The target is a bacterial DUF2007 domain-containing protein. Its binding site spreads across a helix, the neighboring strands and nearby loops, mixing greasy side chains with polar and acidic ones.

Target sequence: MAFSLFRVKYVPVYTAFDVNRAWIVQEKLLCNGIKASIEVESCTQADLCASKASYSVCVPGNKANKAKELLDK

The starting design, a helical minibinder of 89 residues: GKKYEKMMKMIEQNVANLMESIAKNKFSKKEIQEVEKEIRKFIKLQFKKLRKKAKAAGKDDKLVKRRFKKSMKRLRRFFARLKARAKRQ

Predicted complex (target, then binder):
């Protein structure tokens, strides 16, 4: 079945350079019924992020808009 | 209650998820050092809060201390492996 090739993909909705900030956001999303995980990512533009890793809060793609709206205020 | 045990399991799961996320990527030595520092600091903070909650619930915090030490040991071993991998790259 073609649908078996599409796993629920998590997409980033918030990114920080402080893991504590990311966990606060993750906790807010979880408290509002939105599954969330933190992904640690390498800096892709070294001159912009000074070789600092980033912490992205990710949610299921079908919840991304709801999550962004919740975090916007 | 057992709210502190549920929180402890959540913290432990988050630590495991972070290590898995870090292992999937290639990080520079500088990034590895920074990530290790950040995660160690945060985990220490979370377990300190957890011990306070266990004491407030009238429970012995020995379990929380044991789980904290276990988590820190796993984290130390994990980052030692990452640092060794980065030197070979």
């Amino acid at each position: 079945m073609a649908f078996s090739l599409f796993r629920v993909k998590y997409v980033p909705v918030y990114t920080a350079f402080d893991v504590n900030r990311a966990w606060i956001v993750q906790e807010k999303l979880l408290c509002n019924g939105i599954k969330a995980s933190i992904e640690v990512e390498s800096c892709t533009q070294a001159d912009l992020c000074a070789s600092k890793a980033s912490y992205s809060v990710c949610v299921p793609g079908n919840k991304a808009n709801k999550a962004k709206e919740l975090l916007d205020k | 209650g057992k709210k502190y045990e549920k929180m402890m399991k959540m913290i432990e799961q988050n630590v495991a998820n972070l290590m898995e996320s870090i292992a999937k990527n290639k990080f520079s030595k500088k990034e590895i050092q920074e990530v290790e520092k950040e995660i160690r600091k945060f985990i220490k903070l979370q377990f300190k809060k957890l011990r306070k909650k266990a004491k407030a619930a009238g429970k012995d915090d020995k379990l929380v201390k044991r789980r904290f030490k276990k988590s820190m040991k796993r984290l130390r071993r994990f980052f030692a492996r990452l640092k060794a991998r980065a030197k070979r790259q």

The binder meets the target with its first two helices and the loop between them. All structures and binding effects described here are computed, not measured. Every mutation is in the binder, and each mutant is built on and compared with the running best, initially the starting design.

Q: Binder E31, in the second helix, lies against target S42 and S51 and hydrogen-bonds to S42 and the backbone of C43. How would you rate E to R at position 31 for predicted binding?

A: Harmful, most likely, so E31 stays. Arginine rests against target S51 and K52 but makes neither hydrogen bond. Binder N25 and E38 pick up contacts elsewhere without making up the difference. The target loop probably suits a carboxylate, which accepts hydrogen bonds, better than a long, positive donor.

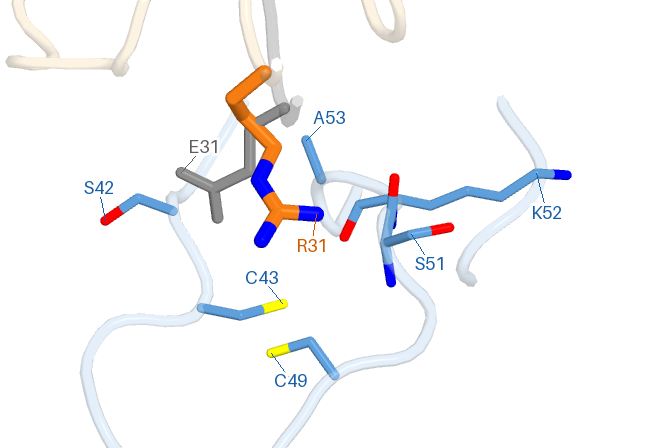
E to R at position 31 near target S42, C43, S51 and K52, with the old side chain gray, the new one orange and target residues blue. These views use one predicted model apiece and draw its polar contacts as dashes; the text counts only contacts that most of the models share.

Q: In the binder's second helix, E34 grazes target S51 and K52, V35 touches V40, and Q46 touches W23. How do E to S at position 34, V to I at position 35 and Q to R at position 46 together change predicted affinity?

A: They probably leave it about unchanged and are not kept. Serine remains peripheral, isoleucine meets target A53 instead of V40, and arginine trades W23 for a salt bridge with target E27. Binder S21 and E31 lose some contacts, including the bond to target C43. Gains and losses may cancel.

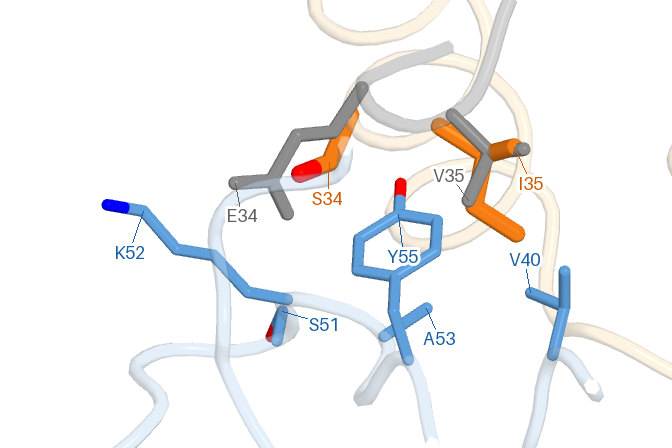
V to I at position 35 and E to S at position 34, with target V40, S51, K52, A53 and Y55.

Q: Binder S21, in the first helix, sits against target E39 and hydrogen-bonds to it and to the V40 backbone. Would you expect S to D at position 21 to loosen the binder's hold?

A: Yes, the predicted hold loosens greatly, and S21 stays. The mutant cannot be placed on the target with confidence, so there are no new contacts to interpret. Aspartate would put a negative charge beside target E39 and remove a hydrogen-bond donor, both plausible causes.

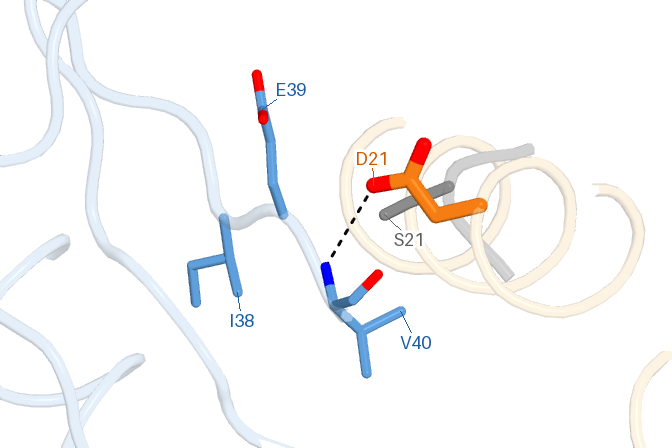
S to D at position 21, with target I38, E39 and V40.

Q: Binder N14, in the first helix, leans on target W23. Is the interaction likely to be reinforced by N to T at position 14?

A: Yes, it is predicted to be greatly reinforced, and this mutant becomes the running best. Threonine keeps the W23 contact and hydrogen-bonds to target Q26. Binder M7 also reaches W23, while binder F42 loses touch with target N20. A compact side chain bearing both a methyl and a hydroxyl may suit this partly greasy, partly polar spot.

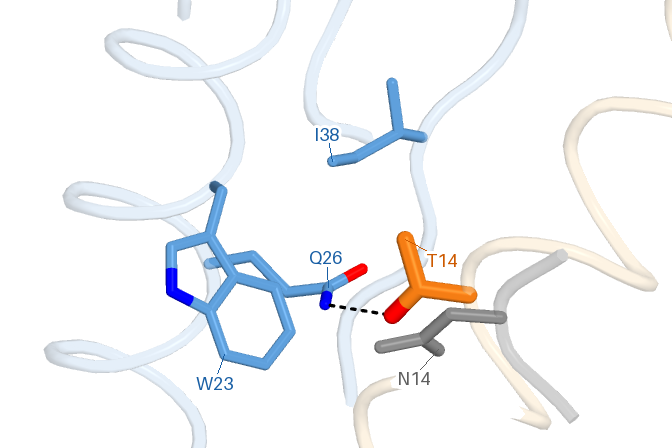
N to T at position 14, with target W23, Q26 and I38.

Q: Binder L18, in the first helix, now nestles against target V19 and I38. How would you rate L to Y at position 18 for predicted binding?

A: Very harmful, most likely, and it is discarded. Tyrosine touches the same residues, and binder S21 gains contact with target V40. However, binder M7 leaves target W23, and binder T14 loses its bond to Q26. The large, rigid ring probably fits poorly and disturbs the seating of the helix.

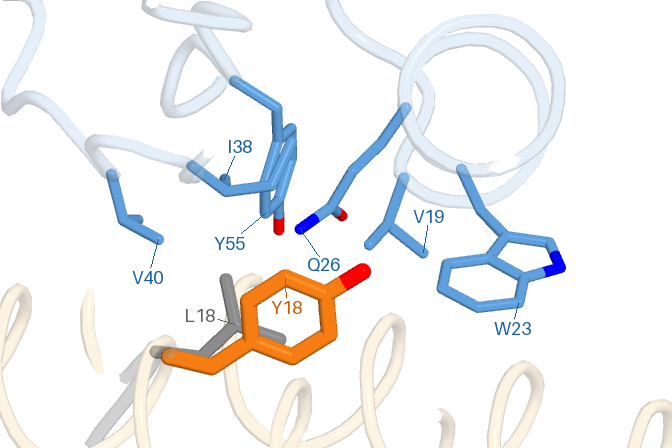
L to Y at position 18, with target V19, W23, Q26, I38, V40 and Y55.

Q: K26, in the binder's connecting loop, only brushes target S42. How does K to F at position 26 change predicted affinity?

A: It probably leaves it about unchanged, so K26 remains. Phenylalanine is just as marginal, although binder V35 gains contact with target V40. The ring apparently finds no surface to bury itself against.

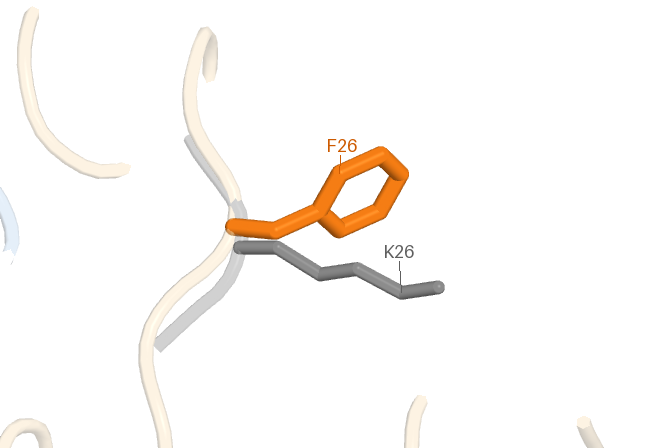
K to F at position 26, with no target residue near enough to draw.

Q: Binder F27, in the same loop, covers target V40, E41 and S42. Would you expect F to S at position 27 to loosen the hold?

A: No, the predicted hold is about the same, and F27 is retained. Serine gives up that packing but hydrogen-bonds to target S42, as binder N25 now does too. Binder L18 reaches target Y55 and binder S21 reaches V40, while the M7 contact with target W23 and the S21 bond to target E39 disappear. Polar contacts may compensate for the missing ring.

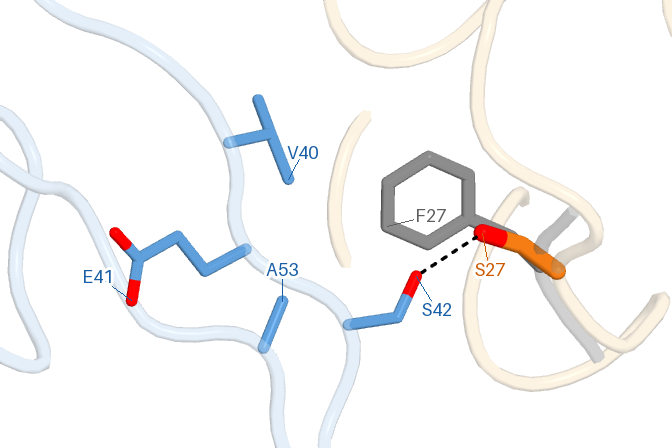
F to S at position 27, with target V40, E41, S42 and A53.

Q: Binder L18 still lies against target V19 and I38. Is the interaction likely to be reinforced by L to M at position 18?

A: Yes, the prediction improves, making this the running best. Methionine keeps both contacts and extends to target V40 and Y55. Binder T14 now meets target I38 and binder V35 meets V40, although binder S21 loses its hydrogen bond to E39. A slender, flexible chain can probably follow this hydrophobic surface where tyrosine's ring could not.

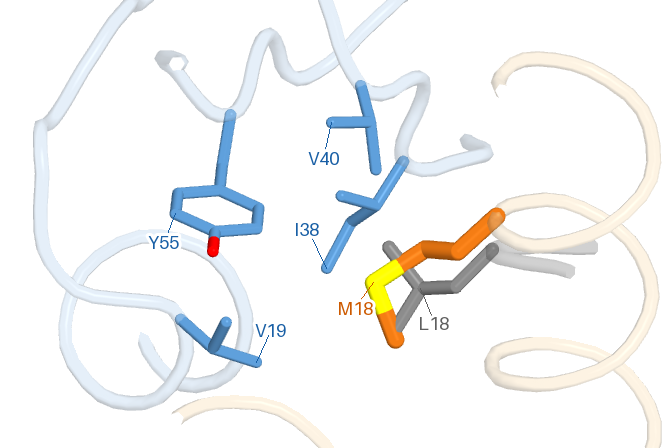
L to M at position 18, with target V19, I38, V40 and Y55.

Q: Binder K26 continues to skim target S42 from the loop. How would you rate K to N at position 26 for predicted binding?

A: Neutral, most likely, and it is not carried forward. A backbone hydrogen bond to target S42 appears without a clear benefit. Since lysine, phenylalanine and asparagine fare alike, the side chain here seems to matter little.

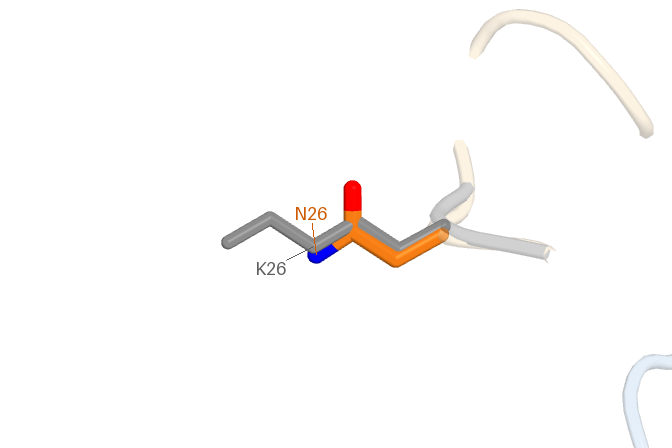
K to N at position 26, with no target residue close enough to show.

Q: Binder I22, in the first helix, presses against target V40. How does I to F at position 22 change predicted affinity?

A: It probably lowers it, so I22 stays. Phenylalanine still touches V40 and gains no new partner. The contacts do not explain the loss, though the ring may be too bulky for the space.

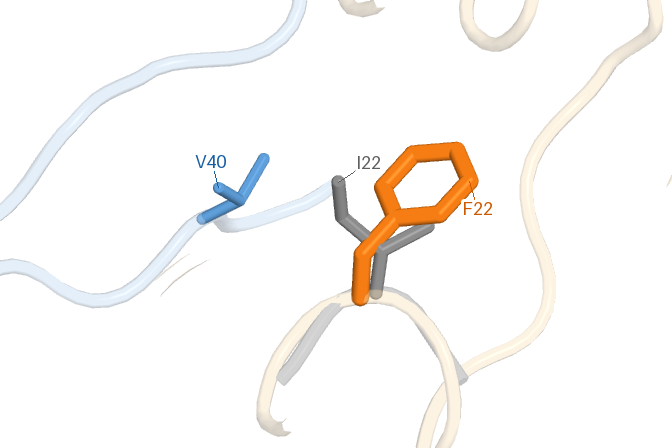
I to F at position 22, with target V40.

Q: Binder K83, in the third helix, has no lasting contact with the target. Would you expect K to R at position 83 to loosen the hold?

A: No, the predicted hold is essentially unchanged, and K83 remains. Arginine also stays clear of the target. Exchanging one positive side chain for another away from the interface would be expected to do little.

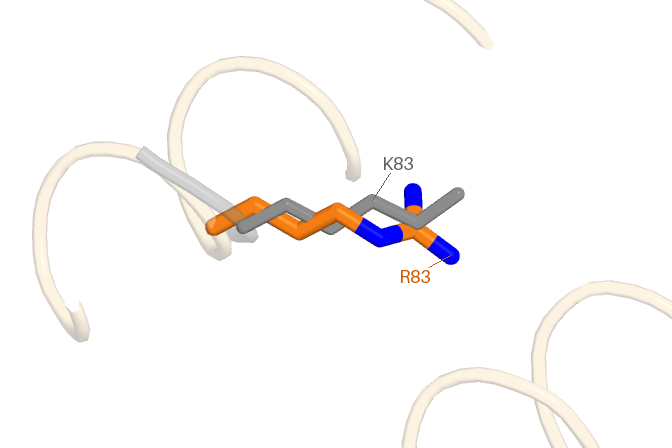
K to R at position 83, with no target residue within drawing range.

Q: Binder M10, in the first helix, touches target W23, binder I22 touches V40, and binder E31 hydrogen-bonds to S42 and the C43 backbone. Is the interaction likely to be reinforced by combining M to F at position 10, I to M at position 22 and E to F at position 31?

A: No, it is predicted to be severely undermined, and all three are dropped. No reliable bound arrangement emerges. Phenylalanine cannot make the glutamate's hydrogen bonds, which echoes the arginine result at position 31, but any of the mutations could contribute.

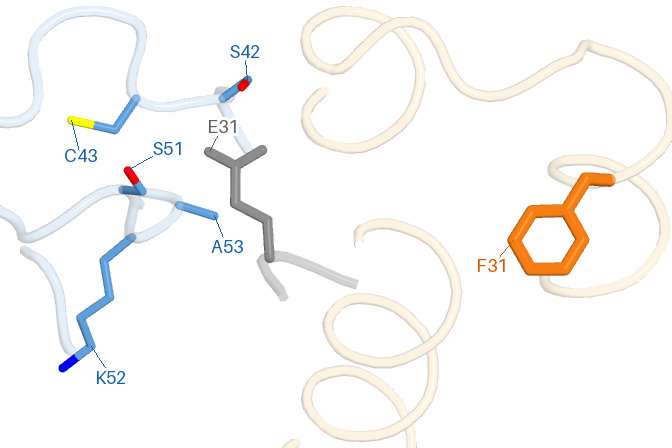
E to F at position 31, overlaid on the earlier design's pose, with target S42, C43, S51, K52 and A53.

Q: Binder M10 rests on target W23. In the binder's second helix, K30 now has no steady partner and E34 touches target K52. How would you rate M to L at position 10, K to A at position 30 and E to N at position 34 together for predicted binding?

A: Beneficial, most likely, and all three enter the running best. Leucine keeps target W23 and adds L30, alanine lightly touches target S51, and asparagine only grazes K52. Wider hydrophobic coverage of the target helix is a plausible reason, but no mutation is tested alone, so the credit belongs to the set.

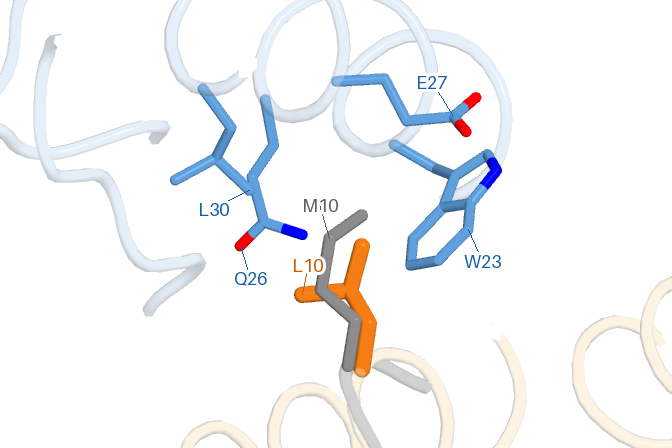
M to L at position 10, with target W23, Q26, E27 and L30.

Q: Binder K24, in the first helix, has no steady contact; N25, in the loop, skims target V40; and E38, in the second helix, skims target V19 and Y55. How do K to R at position 24, N to K at position 25 and E to S at position 38 together change predicted affinity?

A: They probably leave it about unchanged, and none is kept. Arginine and lysine both form salt bridges with target E39, and lysine also bonds to the V40 backbone. Serine stays marginal. Salt bridges exposed to water often yield little, which may be the case here.

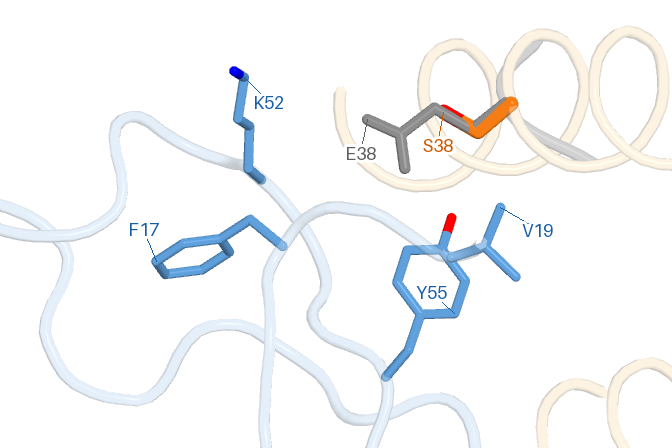
E to S at position 38, with target F17, V19, K52 and Y55.

Q: Binder A30 makes only glancing contact with target S51. Would you expect A to S at position 30 to loosen the hold?

A: No, the predicted hold is about the same, and A30 stays. Serine grazes S51 just as lightly, and binder Q46 loses a hydrogen bond to target W23 at no evident cost. Either small residue seems acceptable at this edge.

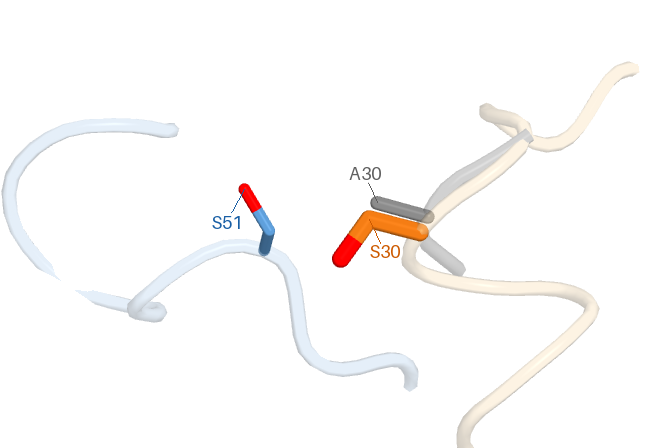
A to S at position 30, with target S51.

Q: Binder E38 still only brushes target V19 and Y55. Is the interaction likely to be reinforced by E to S at position 38 alone?

A: No, it is predicted to be left much as is, and E38 remains. Serine makes the same faint contacts. This suggests that the mutation was not masking a benefit from the earlier salt bridges to target E39.

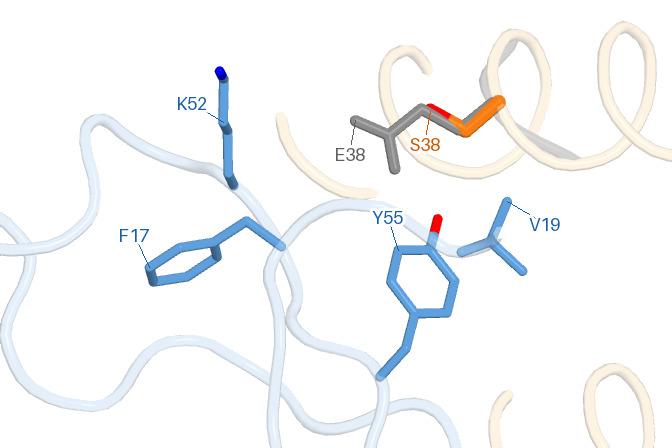
E to S at position 38 on its own, with target F17, V19, K52 and Y55.

Q: Binder T14 touches target W23 and I38 and hydrogen-bonds to Q26. How would you rate T to N at position 14 for predicted binding?

A: Harmful, most likely, so T14 stays. Asparagine keeps W23 and the Q26 bond but loses I38. That bond alone therefore cannot explain threonine's advantage, and neither can I38, which threonine did not touch when it first helped. Its compact, partly nonpolar shape probably fits better overall.

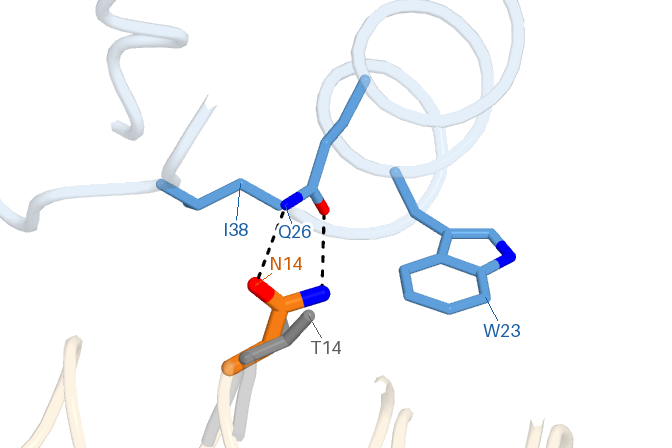
T to N at position 14, with target W23, Q26 and I38.

The overall best design carries M to L at position 10, N to T at position 14, L to M at position 18, K to A at position 30 and E to N at position 34. It is predicted to bind far better than the start, with a confidently modelled interface.

Final sequence: GKKYEKMMKLIEQTVANMMESIAKNKFSKAEIQNVEKEIRKFIKLQFKKLRKKAKAAGKDDKLVKRRFKKSMKRLRRFFARLKARAKRQ

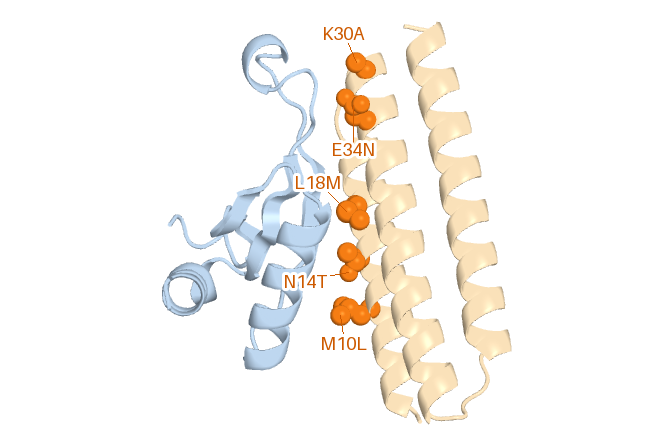
The whole final complex, with the target pale blue, the binder pale orange and side chains that differ from the start as orange spheres.

The predictions favor a binder that covers two hydrophobic areas of this target. Around target W23, binder M7, L10, I11, T14, F42 and Q46 supply the packing, and threonine is preferred to asparagine at position 14. Across target V19, I38, V40 and Y55, flexible methionine does best of the residues tried at binder position 18, with I22 and V35 also meeting V40. Beside these areas, the predictions favor a small, uncharged serine at binder position 21, near target E39, and a glutamate at position 31 that bonds to the target's S42 and C43 loop.

They disfavor aromatic bulk at binder positions 18 and 22, aspartate at 21 and arginine at 31. Binder positions 26, 27, 30, 38 and 83 tolerate the single mutations tried, and the mutants that add salt bridges to target E27 or E39 bring no clear predicted gain.